The target is CzrA, a bacterial transcriptional repressor of the helix-turn-helix type, and the starting design is an 86-residue minibinder.

Target sequence: MKKEECCDHTNEVERVKKDIVCDETLYDVAELFKAFADTTRIKIISVLKDDELCVGAISELVNVSQSAVSHQLRALRNAKIVKSRREGKQIYYLLDDEHIKKIFDMGLEHIVKG

Starting design: YSVDFENLSPEQILARLAQAAARLYELVQEYIAAYIRERNGDSGSDGGRERRRRYLREIRDAAREFFELLEEFLRRFRERRAAAAG

A model of the two together, with the target as the first chain:
């Protein structure tokens, strides 16, 4: 039994619930675009494309203070665009590629096929 | 016509990318609002369906532009890093 689909019912209520879940995915797509709507965040995302970096390295690469980078990374992590990994006492940031791809693929498929 | 990248600086590409993202955010929000209004018993007049289809076309066009700009920005970013390293 697949848990991601609540298909135990055939009435309209269950179909409306599925549509609401699809709408929430579209809200996640919108939030992803909102996160890209800032040039500093785009620069941070660009340096993280192929690398896992600590705040200090990101700050140096994008020429923005460490406090400002930390603030932006918190926003990006809350939006699930980046994630962090702890190695010893250092925290490294990296793109959440699977989440970003899933949101784009699911959202675009819904829009194109709708 | 696609965006003419050869005449744009890296800063111009970046600014247009951010603008395309902001536009997409607004269009998706408008589409969701229109979709929900139609589901909530707003009678299915052809005007409502036509509005939703218009948003979908605008979203597809804006998404194509956004991804073209993103690919170009990342291509230039990688080339600049490769040139600096080598």
């Amino acid at each position: 039994m697949k848990k991601e689909e609540c298909c135990d019912h055939t009435n309209e209520v269950e179909r409306v619930k599925k549509d609401i879940v699809c709408d929430e995915t579209l809200y996640d797509v919108a939030e992803l675009f909102k996160a890209f709507a800032d040039t500093t965040r785009i620069k941070i995302i660009s340096v993280l494309k192929d690398d896992e970096l600590c705040v200090g390295a990101i700050s140096e690469l994008v020429n923005v203070s460490q406090s400002a980078v930390s603030h932006q990374l918190r926003a990006l992590r809350n939006a699930k665009i980046v994630k962090s990994r702890r190695e010893g006492k250092q925290i490294y940031y990296l793109l959440d590629d699977e989440h970003i791809k899933k949101i784009f693929d699911m959202g675009l498929e819904h829009i194109v096929k709708g | 016509y696609s965006v003419d990248f050869e005449n744009l600086s890296p800063e111009q590409i970046l600014a247009r990318l951010a603008q395309a993202a902001a536009r997409l955010y607004e269009l998706v929000q408008e589409y969701i609002a229109a979709y929900i209004r139609e589901r909530n018993g707003d009678s299915g007049s052809d005007g409502g369906r036509e509005r939703r289809r218009r948003y979908l076309r605008e979203i597809r066009d804006a998404a194509r532009e956004f991804f073209e700009l993103l690919e170009e920005f990342l291509r230039r970013f990688r080339e600049r890093r490769a040139a600096a390293a080598g």

All structures here are computed, and every effect on binding is a prediction rather than a measurement.

The binder meets CzrA with two helices. Along helix 1, L14, L17, A18 and A21 cover the target's F36, A37, T39, I42 and K43, while L24, Y25, V28, Y31, I32 and Y35 follow the target helix from K34 back to D23. On helix 2, I59, F66 and F67 reach the target's I111, F33, F36, F104 and L108, and F73, L74 and F77 lie along its I42 to K49. Binder R39 and R81 form salt bridges with target D23 and D51.

Each candidate is made from and compared with the baseline, the best design up to that point. All substitutions are in the binder.

## Candidate 1: F67W

F67, on helix 2, rests against the target's F104 and L108. With tryptophan there, predicted binding is essentially unchanged, and the baseline stays. W67 keeps F104 but loses L108, suggesting that the site accepts a larger aromatic ring without profiting from it.

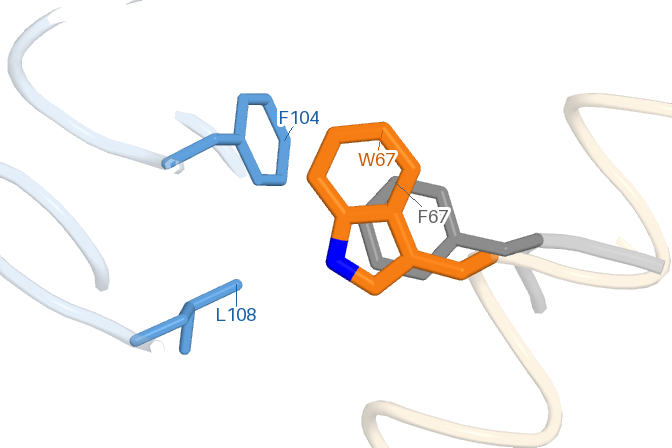
F67W beside target F104 and L108, with the old side chain in gray, the new one in orange and target residues in blue. Dashes in these pictures mark polar contacts in a single prediction; the text follows the consensus of the predictions, so the two can differ.

## Candidate 2: Y25E

Y25 lies on helix 1 against the target's A30 and K34. The glutamate variant is predicted to bind far better and becomes the baseline. E25 retains both neighbors and adds target F33. Its negative charge may complement K34, although no salt bridge is evident. Elsewhere, binder R60 gains a hydrogen bond to the backbone of target V112, V28 trades target L26 for V29, and Y35 leaves target D23, so the benefit may not be wholly local.

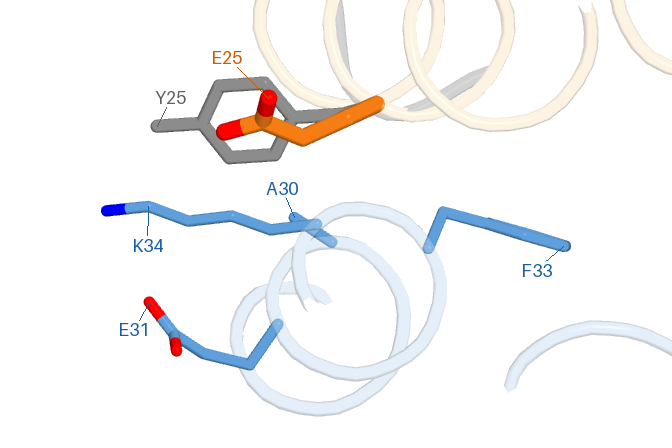
Y25E with target A30, E31, F33 and K34.

## Candidate 3: L17R

L17 makes a hydrophobic contact with the target's I42. Arginine in its place is predicted to be severely damaging, and the complex can no longer be modelled with confidence. A long, charged side chain is probably hard to accommodate against this nonpolar residue.

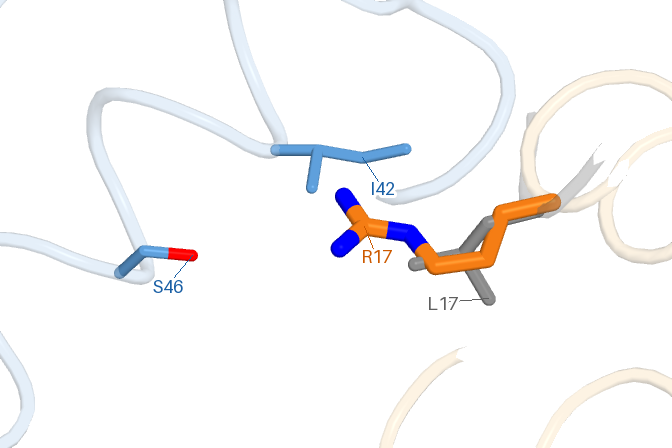
L17R overlaid on the baseline pose, near target I42 and S46.

## Candidate 4: F67N

Asparagine replaces the phenylalanine that touches target F104 and L108. This candidate is a much poorer predicted binder, with no reliable placement on CzrA. Since tryptophan is tolerated, the site seems to need a large nonpolar surface, which a small polar amide cannot supply.

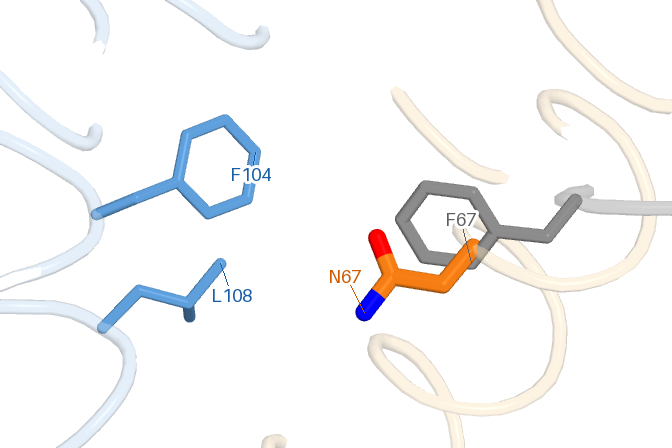
F67N with target F104 and L108.

## Candidate 5: Y35W and R60H

In the baseline, Y35 touches target C22, while R60 lies against target V112 and hydrogen-bonds to its backbone. Together the substitutions are expected to hurt greatly, and both are dropped. The binder shifts: W35 meets target D23, and H60 only grazes target D19 and I111. Binder V28 moves from target V29 back to L26, while Q29 and L56 lose target A30 and I111, respectively. Histidine's shorter reach or tryptophan's bulk could each have prompted the movement.

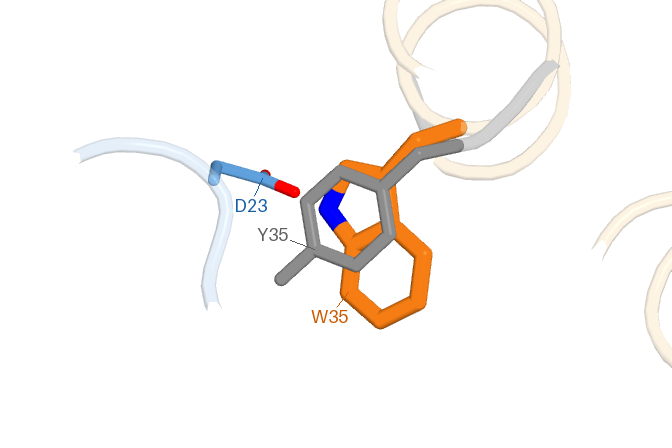
Y35W near target D23, with the previous binder overlaid on the new pose.

## Candidate 6: I32V

I32 sits against the target's L26 and Y27. Although valine is just one carbon smaller, the variant is predicted to bind far worse and has no dependable pose. The extra reach of isoleucine may be needed to fill this hydrophobic contact, though the size of the effect is hard to explain.

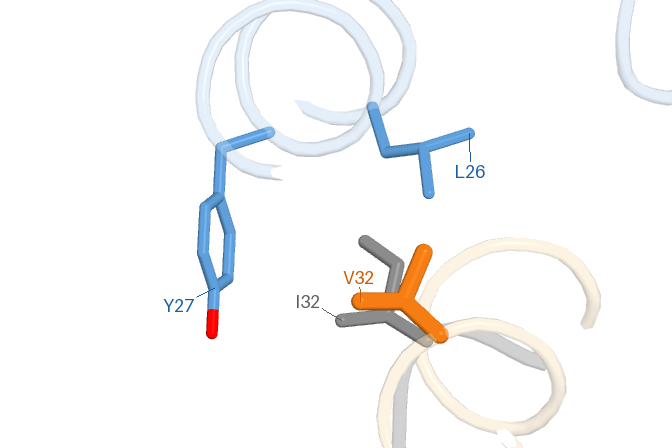
I32V overlaid on the baseline pose, beside target L26 and Y27.

## Candidate 7: A21F and L24F

A21 faces the target's F36 and A37, and L24, one turn along, touches its F33. Placing phenylalanine at both is predicted to be highly damaging, leaving the binding mode uncertain. Two added rings probably crowd a closely fitted stretch of helix 1, but their effects cannot be separated.

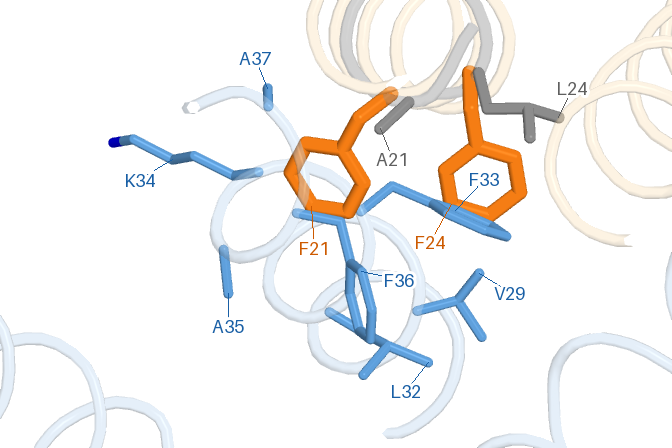
A21F and L24F overlaid on the baseline pose, with target V29 and L32 through A37.

## Candidate 8: V28L

V28 contacts the target's V29, A30 and I111. Leucine makes this a much poorer predicted binder. L28 keeps V29 and A30 and exchanges I111 for F33, while binder Q29 and L56 lose their contacts with target A30 and I111. The longer side chain may nudge the surfaces apart, loosening neighboring contacts even as it makes a new one.

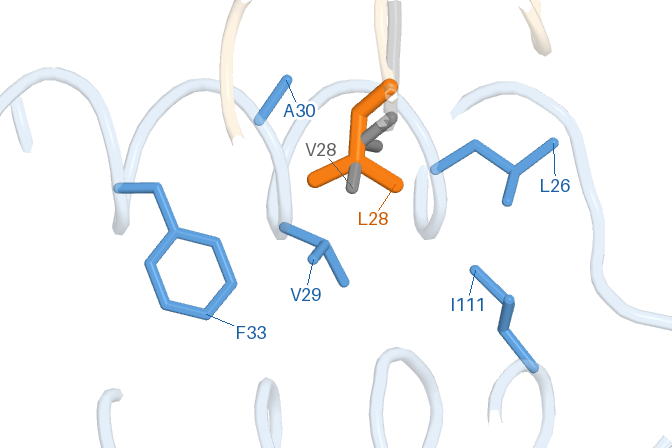
V28L among target L26, V29, A30, F33 and I111.

## Candidate 9: A15V and A21K

A15 only brushes target T39, whereas A21 sits directly against target F36 and A37. The pair is expected to hurt binding badly, and no trustworthy complex emerges. Lysine is the likelier cause, since it brings length and charge to a nonpolar spot occupied by a methyl group, but A15V may contribute.

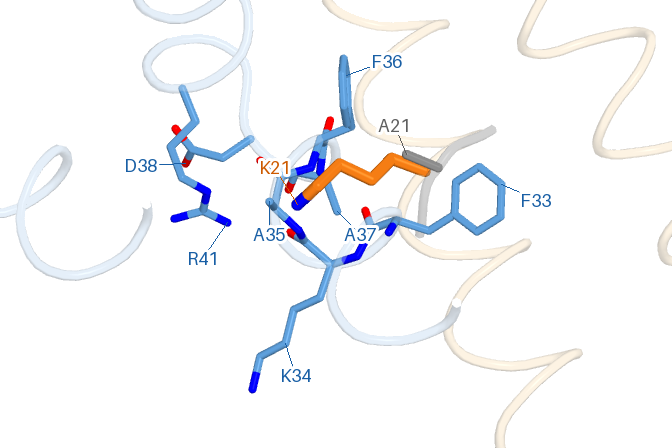
A21K overlaid on the baseline pose, with target F33 through D38 and R41.

## Candidate 10: Y31W and F77H

Y31 touches target L26, and F77, toward the far end of the interface, covers target S46 and V47. The double variant is predicted to bind much worse, and its position on the target is unresolved. Tryptophan may be too bulky beside L26, or histidine too polar for V47.

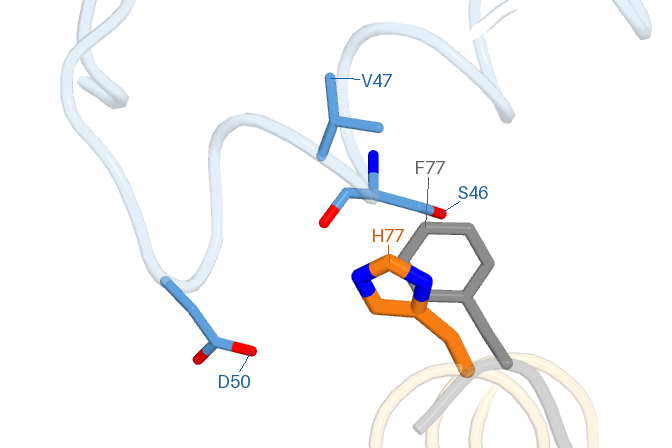
F77H overlaid on the baseline pose, near target S46, V47 and D50.

## Candidate 11: A18T and E25V

A18 lies against the target's A37 and D38 loop residues, and E25 against its A30, F33 and K34. These substitutions give a far poorer predicted binder that cannot be placed confidently. Threonine may crowd the loop, and valine removes the negative charge near K34. Both are also branched next to the backbone, which tends to disfavor a helix.

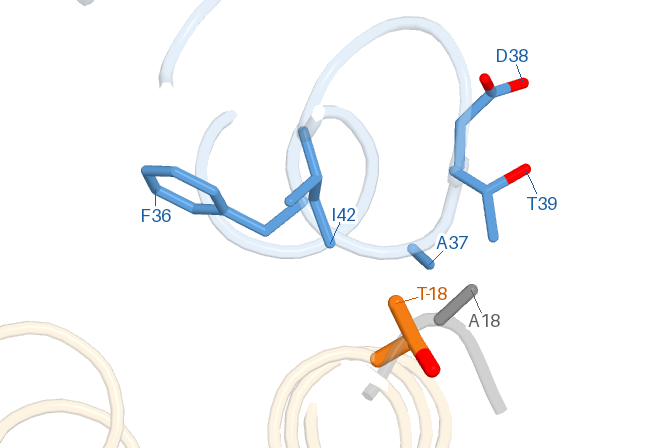
A18T with target F36, A37, D38, T39 and I42.

## Candidate 12: L14N

L14, early in helix 1, nestles among the target's T39, I42 and K43. Asparagine here is predicted to be very damaging, with no convincing docked structure. Leucine presumably covers I42 and the nonpolar parts of the other side chains in a way that a polar amide cannot.

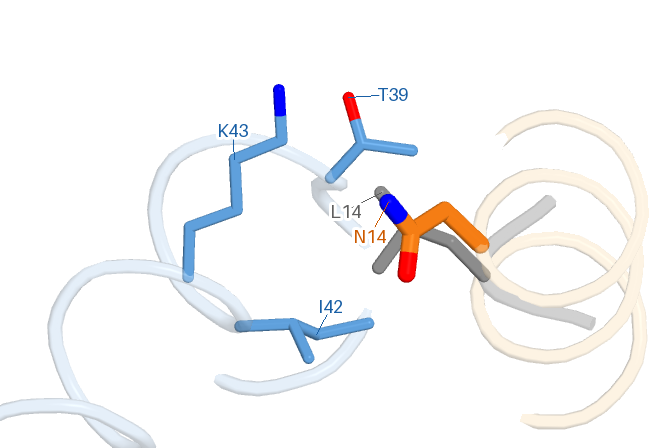
L14N overlaid on the baseline pose, with target T39, I42 and K43.

## Candidate 13: V28M and R39G

V28 touches target V29, A30 and I111, while R39 touches target D19 and forms the salt bridge with D23. The combination is predicted to bind far worse and yields no reliable pose. Methionine, like leucine, may be too long for position 28. Glycine also removes the salt bridge and may weaken the helix, so either substitution could be responsible.

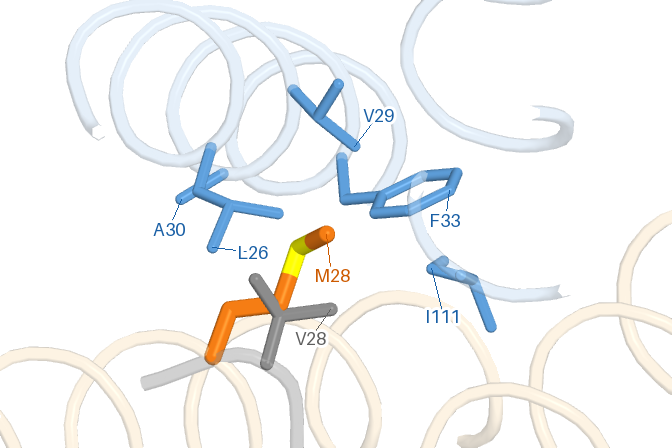
V28M among target L26, V29, A30, F33 and I111.

## Candidate 14: A18G and L24K

A18 adjoins the target's A37 and D38, and L24 its F33. Changing them to glycine and lysine is expected to hurt severely, and the modelled arrangement becomes unreliable. Possible causes are a lost methyl contact and a more flexible helix at position 18, or a charge pressed against hydrophobic F33.

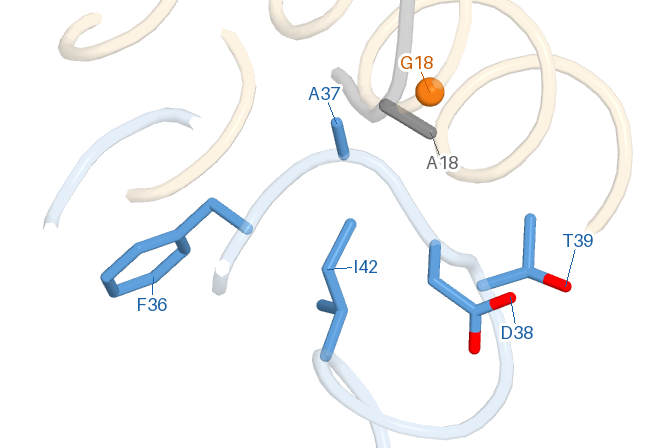
A18G overlaid on the baseline pose, with target F36, A37, D38, T39 and I42.

## Candidate 15: L24A and L74M

L24 on helix 1 contacts target F33, and L74 on helix 2 contacts target K49. This pair is predicted to be advantageous, and both substitutions enter the baseline. A24 still touches F33, while M74 keeps K49 and also reaches target S46. Alanine may let helix 1 settle more comfortably, and flexible methionine may follow the surface better, but neither is tested alone. Binder R60 loses its hydrogen bond to target V112, so that bond appears dispensable.

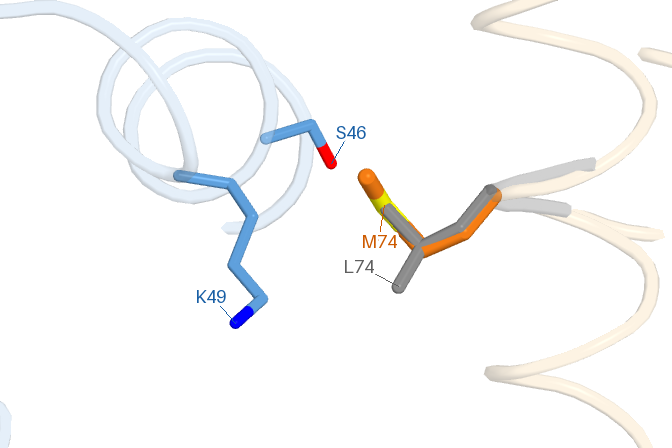
L74M with target S46 and K49.

## Candidate 16: L17V and L56A

L17 touches the target's I42, and L56, on helix 2, its I111. With both shortened, the design is a better predicted binder and becomes the baseline. V17 and A56 keep the same partners, and binder Y31, Y35 and A63 gain contacts with target I111, L26 and L108, respectively. Binder F73 loses target S46, and R78 is no longer near the like-charged target K49. Closer seating and reduced repulsion could explain the gain, which cannot be assigned to either substitution.

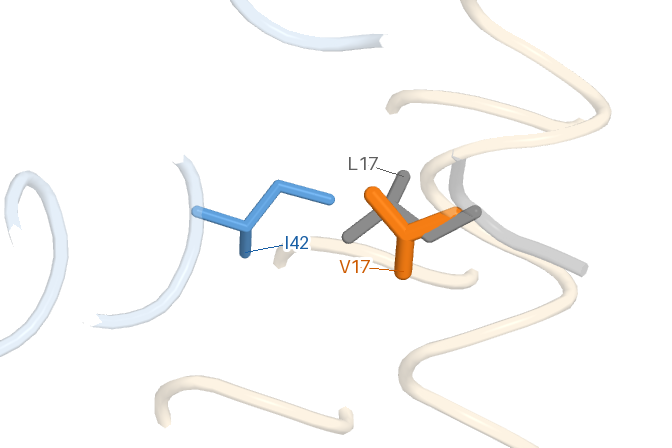
L17V beside target I42.

## The final design

Candidate 16 is the best design overall. It carries L17V, L24A, Y25E, L56A and L74M, has a confidently modelled interface, and is predicted to bind far better than the starting design.

Final sequence: YSVDFENLSPEQILARVAQAAARAEELVQEYIAAYIRERNGDSGSDGGRERRRRYAREIRDAAREFFELLEEFMRRFRERRAAAAG

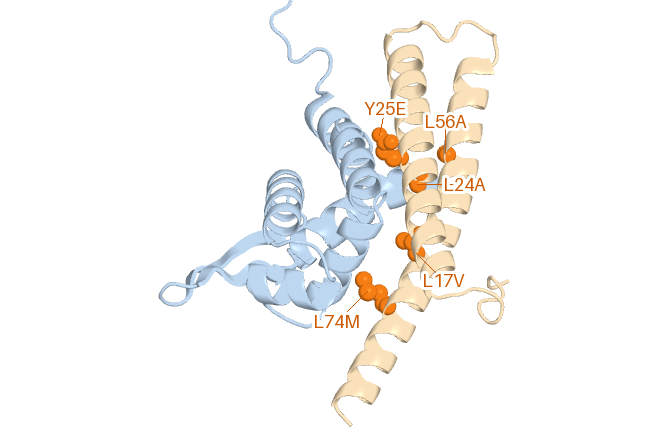
The final complex, with the target in pale blue, the binder in pale orange and side chains that differ from the start as orange spheres.

## What CzrA wants from a binder

The predictions favor a closely fitted, mostly hydrophobic interface. Single substitutions support leucine at binder position 14 against target T39, I42 and K43, an uncharged aliphatic residue at 17 against I42, compact valine at 28 against V29 and A30, and isoleucine at 32 against L26 and Y27. Position 67 favors a large aromatic residue against target F104. The clearest single gain is glutamate at 25, near target K34.

Paired substitutions give less certain guidance. They favor alanine at binder positions 18 and 21, opposite target F36 to D38, at 24 opposite F33 and at 56 opposite I111, along with valine at 17 and methionine at 74. Binder F66, F73 and F77 provide further aromatic contacts, and R39 and R81 pair with target D23 and D51 at the ends of the interface, though none is tested alone.

The predictions argue against charged or small polar residues at the hydrophobic contacts, and against added bulk where helix 1 lies close to the target. Trimming is not a general remedy, since even I32V is predicted to be very costly. The favored design uses small side chains where the surfaces meet closely and keeps larger ones where reach is needed.